The target is a Tox-ART-HYD1 domain-containing protein from Hexacorallia.

Target sequence: MSKITLYHYTNKAGADGIDKSKVIKGSTYETPAQNRRHGTGVYFTSIAPNKNPKSILLNNYDDAGHVVNSKRLWAKIEWVVEVAIPVSDVKKVEGQGNRDIYLYRGDVKLSGLQCSIYENPYV

Starting minibinder sequence: QAEEEALAQAPRFRRVFVRQVRREAARAGNPALAALSDDEIIRRYGLEYVRRDRSWSEFMRRILAQ

Computed backbone of the complex, before any changes:
């Protein structure tokens, strides 16, 4: 089965909750780059932590000016949940041009998946 | 090149990277890696990580196999 490595960015509280439950809950439907409804689920990007962390904020949120001045938005990429997910379980939704967003329908149960939860060293 | 070296030495990157490497080393039962100083971890591994743009899990698997 072909798998893709995807990244769910979150704050510390979100990462702690996921680590305890071993579930990324889709009911927390934060969709920073979403302009159309695709239902509840877990949103990922294929953009890994990198030396230009603003690119992740721009991918996930529409307001570049607010991004540079918003502590709350920067906190949303301070922690990373990296998961190898079967490609058949996700759908790329706003991947045209400027956005790299994948949707997993429902909750992601981390048991049985290759998963790492770690602090983003670039933020 | 110099930009990447400066990034690997930045105080926040250094603090976070060293903490994560030591945590992974302890989890894997690799006391030699866990015992390295902050400077050794950054010098040996920090720049490689910054340059490679690879997943954390692939990076840690590689250095734990050494």
């Amino acid at each position: 089965m072909s798998k893709i490595t995807l990244y769910h960015y979150t704050n510390k509280a979100g990462a702690d909750g996921i680590d305890k439950s071993k579930v990324i809950k889709g009911s927390t439907y934060e969709t920073p780059a979403q302009n159309r409804r695709h239902g509840t689920g877990v949103y990922f990007t294929s953009i890994a932590p990198n030396k230009n962390p603003k690119s992740i904020l721009l991918n996930n949120y529409d307001d570049a000016g607010h991004v540079v001045n918003s502590k709350r938005l920067w906190a949303k990429i301070e922690w990373v949940v990296e998961v190898a997910i079967p490609v058949s379980d996700v759908k790329k939704v706003e991947g045209q041009g400027n956005r790299d967003i994948y949707l997993y329908r429902g909750d992601v149960k981390l048991s049985g998946l290759q998963c790492s939860i770690y602090e983003n060293p670039y933020v | 090149q110099a930009e990447e070296e400066a990034l690997a030495q930045a105080p926040r990157f250094r603090r976070v990277f060293v903490r994560q490497v030591r945590r992974e080393a302890a989890r894997a039962g690799n006391p030699a890696l866990a015992a390295l100083s902050d400077d050794e971890i950054i010098r040996r591994y920090g720049l490689e990580y910054v340059r490679r743009d690879r997943s954390w899990s692939e990076f840690m698997r590689r250095i734990l196999a050494q």

All structures and outcomes here come from a structure prediction model, not from measurement, and real binding may differ.

## Design 1: R12Y and S57Q

What happens when the binder takes R12Y in helix 2 and S57Q in helix 5?

Result: Predicted binding is sharply reduced, and the model cannot place the binder reliably. R12 forms a salt bridge with target E119, rests against target V123 and hydrogen-bonds to its backbone. S57 hydrogen-bonds to target E82. Tyrosine cannot supply arginine's charge, and glutamine is longer than serine, so either edit could be responsible.

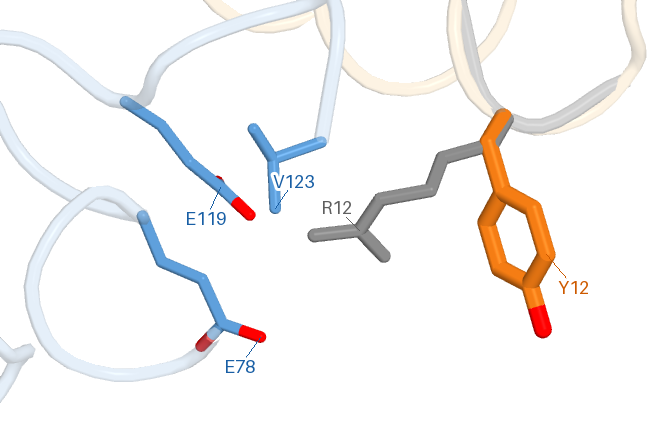
R12Y, laid onto the earlier design's pose near target E119 and V123, with the old side chain gray, the new one orange and target residues blue. The close-ups each come from a single predicted structure, whose polar contacts are dashed; the text follows the consensus of the predictions, so the two can differ.

## Design 2: R12F

How does the binder fare with R12F alone?

Result: It underperforms badly in silico, with no dependable binding position. Phenylalanine offers neither a charge for target E119 nor a side-chain hydrogen bond for V123. Both aromatic replacements remove the arginine's charged tip, which suggests that bulk alone is not enough here.

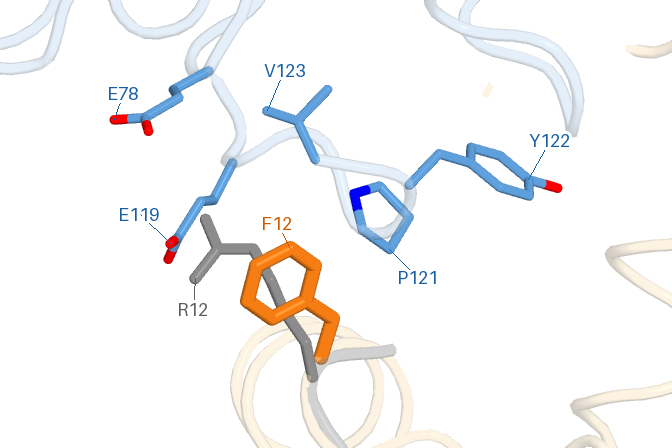
R12F, laid onto the earlier design's pose, with target E119, P121, Y122 and V123.

## Design 3: V16L

What does V16L, one turn further along helix 2, do?

Result: By the model, this design is far less likely to bind, and its placement is uncertain. V16 nestles against target E119 and P121. Leucine is also hydrophobic but reaches further, so it may crowd a spot that fits the compact valine.

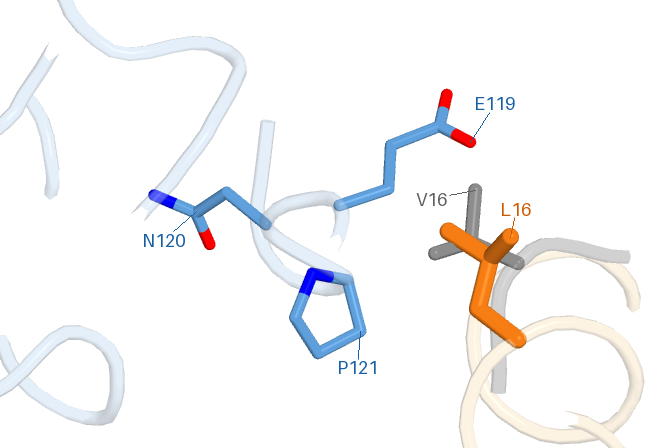
V16L beside target E119, N120 and P121.

## Design 4: V50L

What about the same substitution in helix 4, V50L?

Result: The edit is computed to be strongly unfavorable, and the model settles on no clear arrangement. V50 lies against the ring of target Y122. Valine branches right next to the backbone and leucine one carbon further out, so the difficulty may be one of shape.

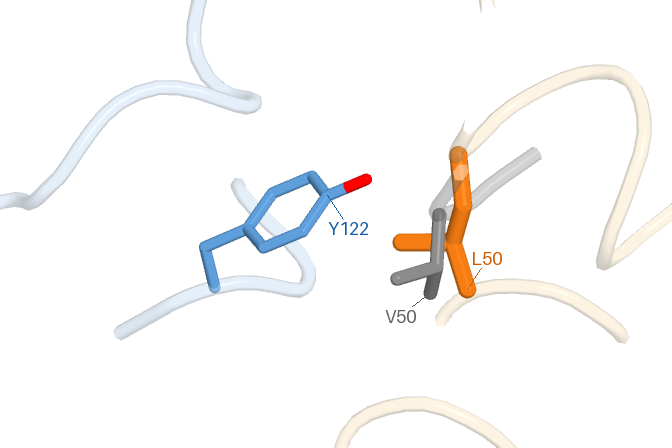
V50L next to target Y122.

## Design 5: F13L

How does F13L in helix 2 affect the design?

Result: It makes a much poorer predicted binder, without a trustworthy pose. F13 covers target P121 and Y122, in the loop at the end of the target chain. Flat aromatic rings pair well with proline and tyrosine, and the smaller leucine probably cannot cover the same surface.

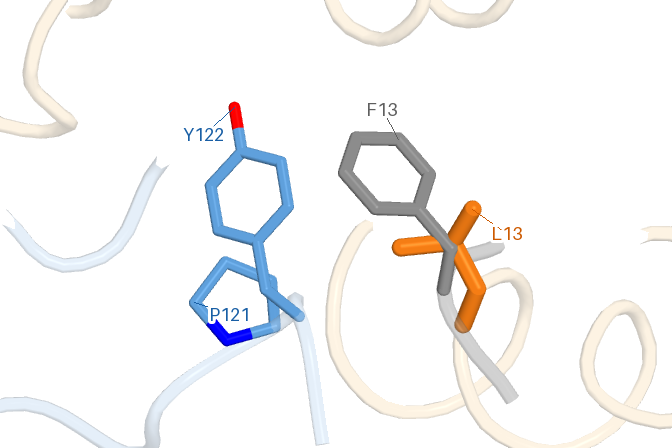
F13L with target P121 and Y122.

## Design 6: R19Y

What follows from R19Y, also in helix 2?

Result: The design underperforms in silico. R19 forms a second salt bridge with target E119, whereas Y19 finds no lasting partner. In helix 1, binder E4 loses its salt bridge with target K51, and L7 leaves K51 and Y122. The backbones of binder D53 and R54 gain hydrogen bonds to target N50 and Y7, respectively, but these apparently do not compensate.

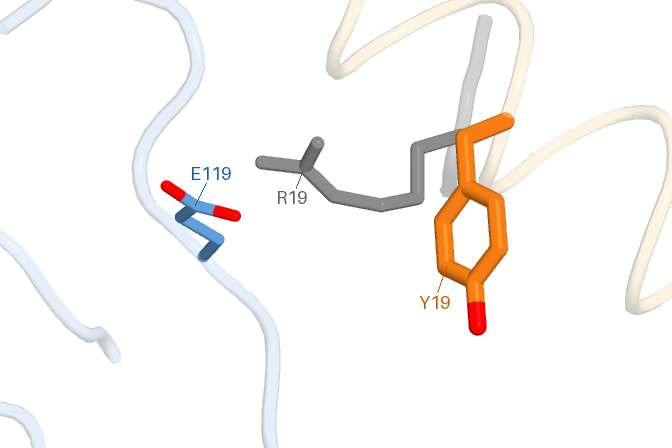
R19Y near target E119.

## Design 7: E5P

What is the effect of E5P in helix 1?

Result: Predicted binding is essentially unchanged, and the edit is not kept. Neither residue makes sustained contact with the target. Binder E4 and L7 let go of target K51, while binder R54 gains a backbone hydrogen bond to target Y7 and a contact with A48. These shifts may cancel out, or the K51 contacts may matter little.

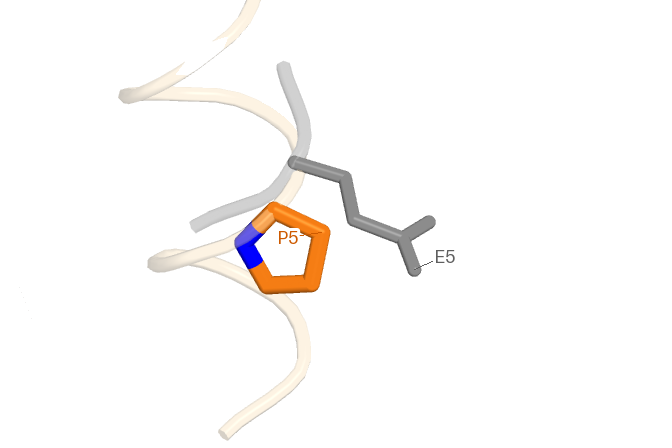
E5P, with no target residue close enough to be drawn.

## Design 8: F13H

How does the binder respond to F13H?

Result: Predicted binding drops steeply, and the binder's position becomes doubtful. Histidine keeps a ring where F13 meets target P121 and Y122, but a smaller, more polar one. Taken with F13L, this suggests that the site needs a large ring that is also hydrophobic.

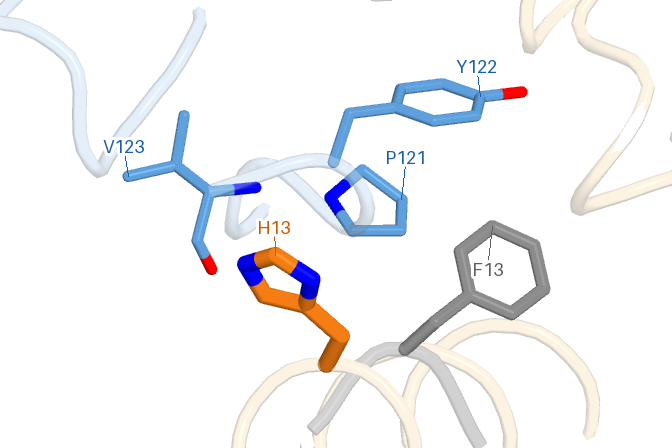
F13H beside target P121, Y122 and V123.

## Design 9: R12F and W56L

What if R12F is paired with W56L in helix 5?

Result: The pair is computed to be highly unfavorable, leaving no reliable pose. W56 leans on target Y118 and hydrogen-bonds through its backbone to target E82. Leucine would offer Y118 less surface, but R12F alone already has a similar outcome, so the cost of W56L remains unknown.

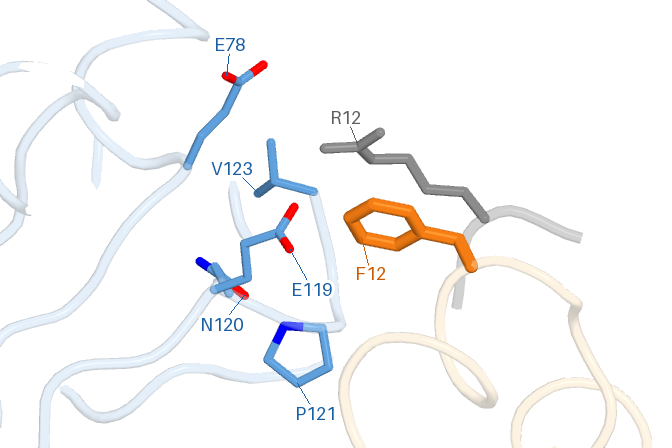
R12F with target E119, P121 and V123 among its neighbors.

## Design 10: Y49L

Where does Y49L in helix 4 leave the design?

Result: It is less likely to bind, by the model, and cannot be positioned with confidence. Binder Y49 sits against target Y122, as do L7, F13 and V50. Replacing its broad ring with leucine probably leaves that tyrosine less well enclosed.

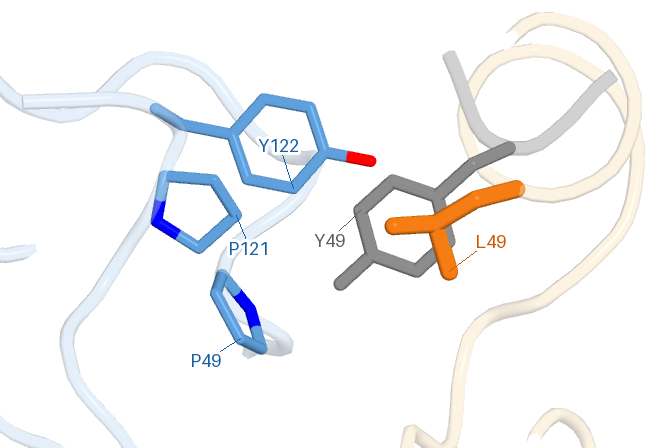
Binder edit Y49L near target P49, P121 and Y122.

## Design 11: E4D and V50I

What do E4D in helix 1 and V50I in helix 4 do together?

Result: This design outperforms the starting one in silico and becomes the best design so far, carrying both edits forward. D4 keeps the salt bridge to target K51 with a shorter side chain, and I50 keeps the contact with target Y122. Isoleucine adds a carbon while preserving valine's branch point, which may improve the fit. The contacts are the same, however, and neither edit can be credited alone.

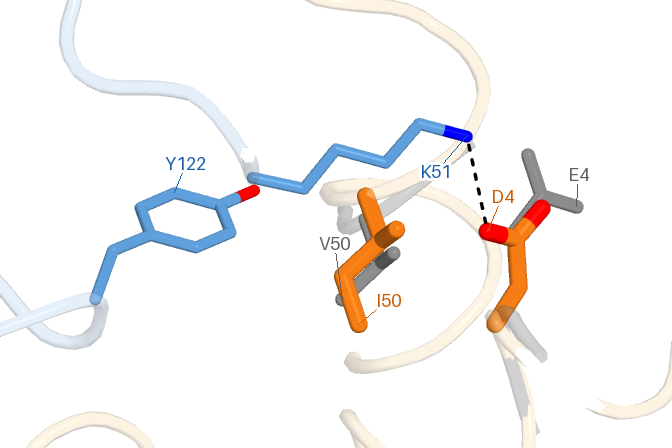
V50I and E4D with target K51 and Y122.

## Design 12: R52H

With those edits in place, what does R52H in helix 4 do?

Result: Predicted binding is improved, so H52 joins D4 and I50 in the best design so far. Neither arginine nor histidine at this position holds on to the target, and the contacts do not explain the gain.

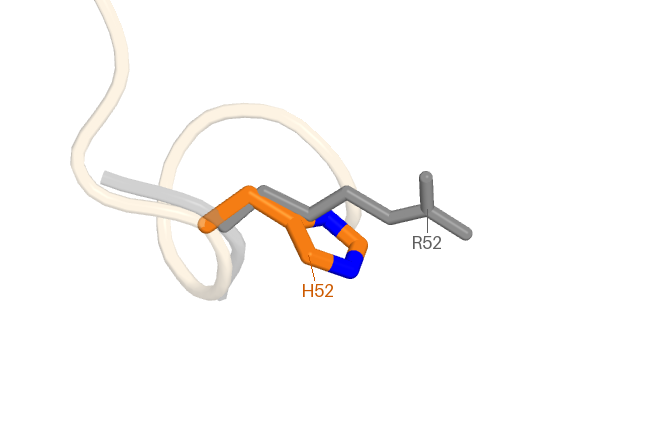
R52H, with no target residue near enough to appear.

## Design 13: R61H

How does the same exchange fare in helix 5, as R61H?

Result: The design performs about as well in silico as the best design so far, and R61 stays. That arginine only grazes target Q114, and histidine makes no persistent contact. So marginal an interaction seems to contribute little.

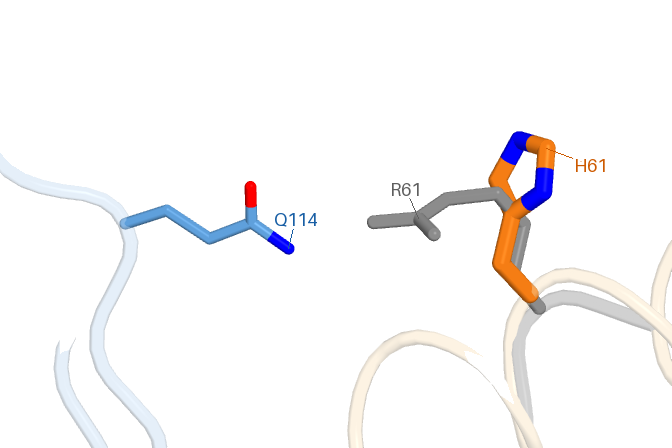
R61H near target Q114.

## Design 14: F13V and I50D

What comes of combining F13V in helix 2 with I50D in helix 4?

Result: The design is a far poorer predicted binder, with no well-defined placement. F13 and I50 both give target Y122 a hydrophobic surface. Valine removes the ring that also covers target P121, and aspartate introduces a charge that is costly to bury. Either could account for the loss.

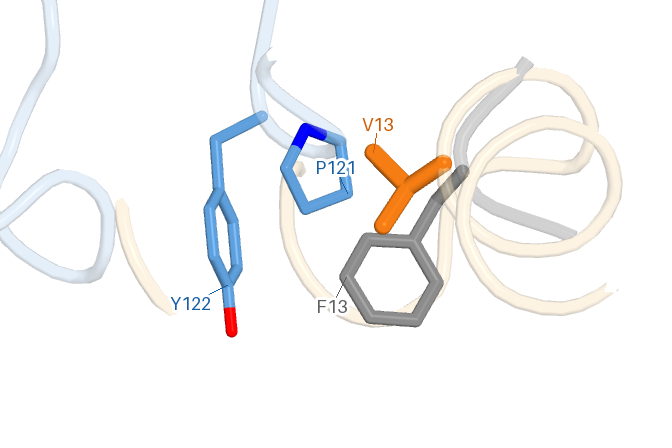
F13V beside target P121 and Y122.

## Design 15: I50A

What does I50A do by itself?

Result: It greatly reduces predicted binding. Where I50 presses against target Y122, alanine only brushes Y122 and K51. Alanine suits a helix well, so the likelier cause is the missing hydrophobic bulk.

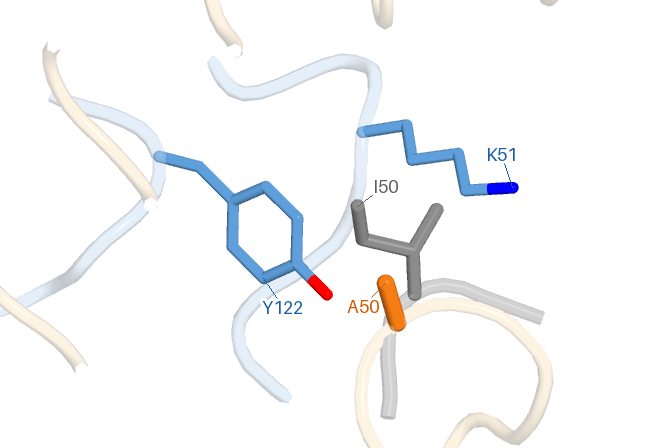
I50A with target K51 and Y122.

## Design 16: R15N and I50E

How do R15N in helix 2 and I50E in helix 4 fare together?

Result: By the model, binding is much less likely, and the pose is unresolved. R15 has no regular partner on the target, while I50E puts a charge where isoleucine meets target Y122. Given the other results at position 50, I50E is the likelier cause, although the two edits are not tested separately.

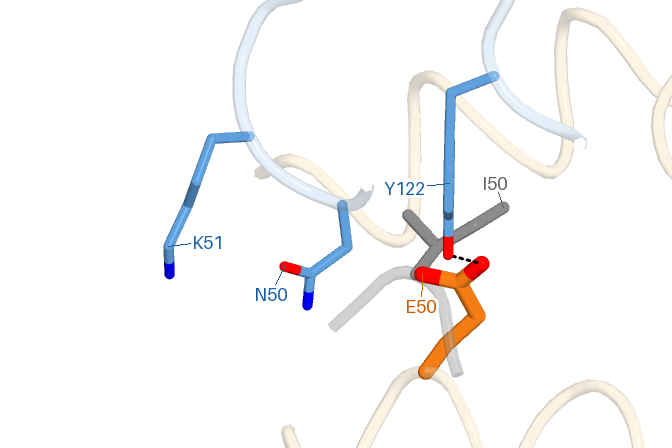
Binder edit I50E near target N50, K51 and Y122.

## Design 17: E24D

What is the outcome of E24D in helix 2?

Result: The edit is computed to be favorable and is added to the best design so far. Neither E24 nor D24 engages the target steadily, but the neighboring binder residue R23 gains a hydrogen bond to the backbone of target I117. The shorter acid may change how R23 is oriented, helping it reach that strand.

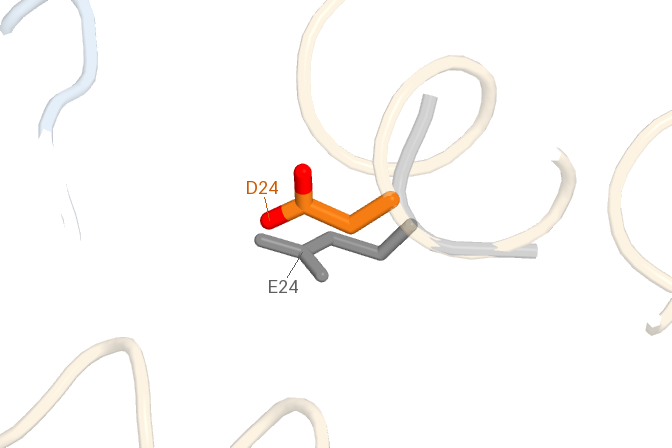
E24D, with no target residue within drawing range.

## Design 18: I50L and S57F

What happens with I50L in helix 4 and S57F in helix 5?

Result: This design underperforms the best design so far in silico, and neither edit is kept. L50 still meets target Y122 and adds a backbone hydrogen bond to K51, so leucine can be accommodated in this setting. F57 spreads across target T5, E82, V83, A84, Q114, C115 and S116. It keeps the backbone hydrogen bond to E82 but loses serine's side-chain bonds to E82 and S116.

Elsewhere, binder L7 parts from target K51, and binder F13 from target Y122. The broader contact apparently does not repay these losses, though the blame cannot be assigned to one edit.

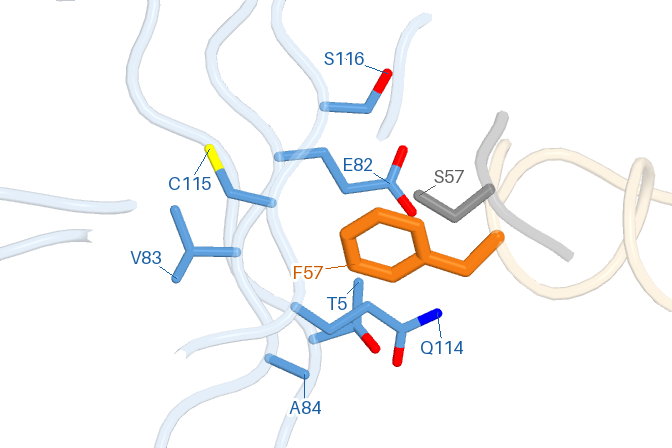
S57F with target T5, E82, Q114 and S116 among the surrounding residues.

## The final design

Design 17 is the best overall, carrying E4D, E24D, V50I and R52H. It is a far better predicted binder than the starting design, and the model is confident of its interface.

Final sequence: QAEDEALAQAPRFRRVFVRQVRRDAARAGNPALAALSDDEIIRRYGLEYIRHDRSWSEFMRRILAQ

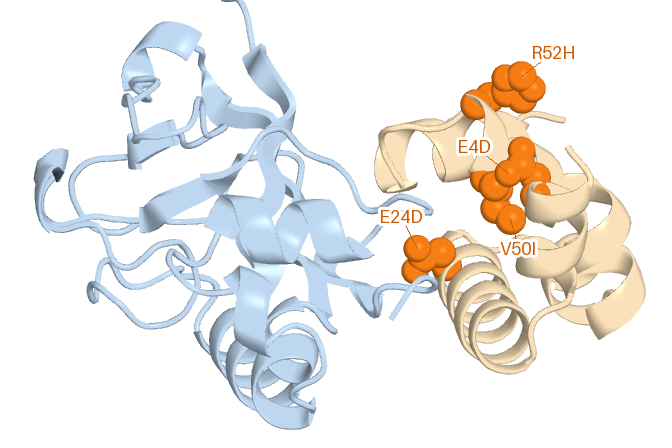
The whole final complex, with the target pale blue, the binder pale orange and the side chains that differ from the start as orange spheres.

## What this target wants

The predictions favor a close hydrophobic fit around target P121 and Y122. On the binder, that means phenylalanine at 13, compact valine at 16, tyrosine at 49 and a residue branched near the backbone at 50, with isoleucine in the best design. L7 also contributes to this patch.

They also favor arginines at binder positions 12 and 19 to pair with target E119, with R12 reaching the backbone of V123 too. D24 is favored, possibly by helping R23 bond to target I117, and so is H52, for reasons the contacts do not show.

The final model also has binder Q20 and W56 against target Y118, binder S55, W56 and S57 hydrogen-bonded to target E82, and binder D4 paired with target K51. No single edit tests these positions, so their needs are less certain.

The predictions argue against aromatic replacements at binder positions 12 and 19, smaller or more polar residues at 13, leucine at 16, 49 or 50, and alanine at 50. Acids at 50 also look unfavorable, though they appear only alongside other edits.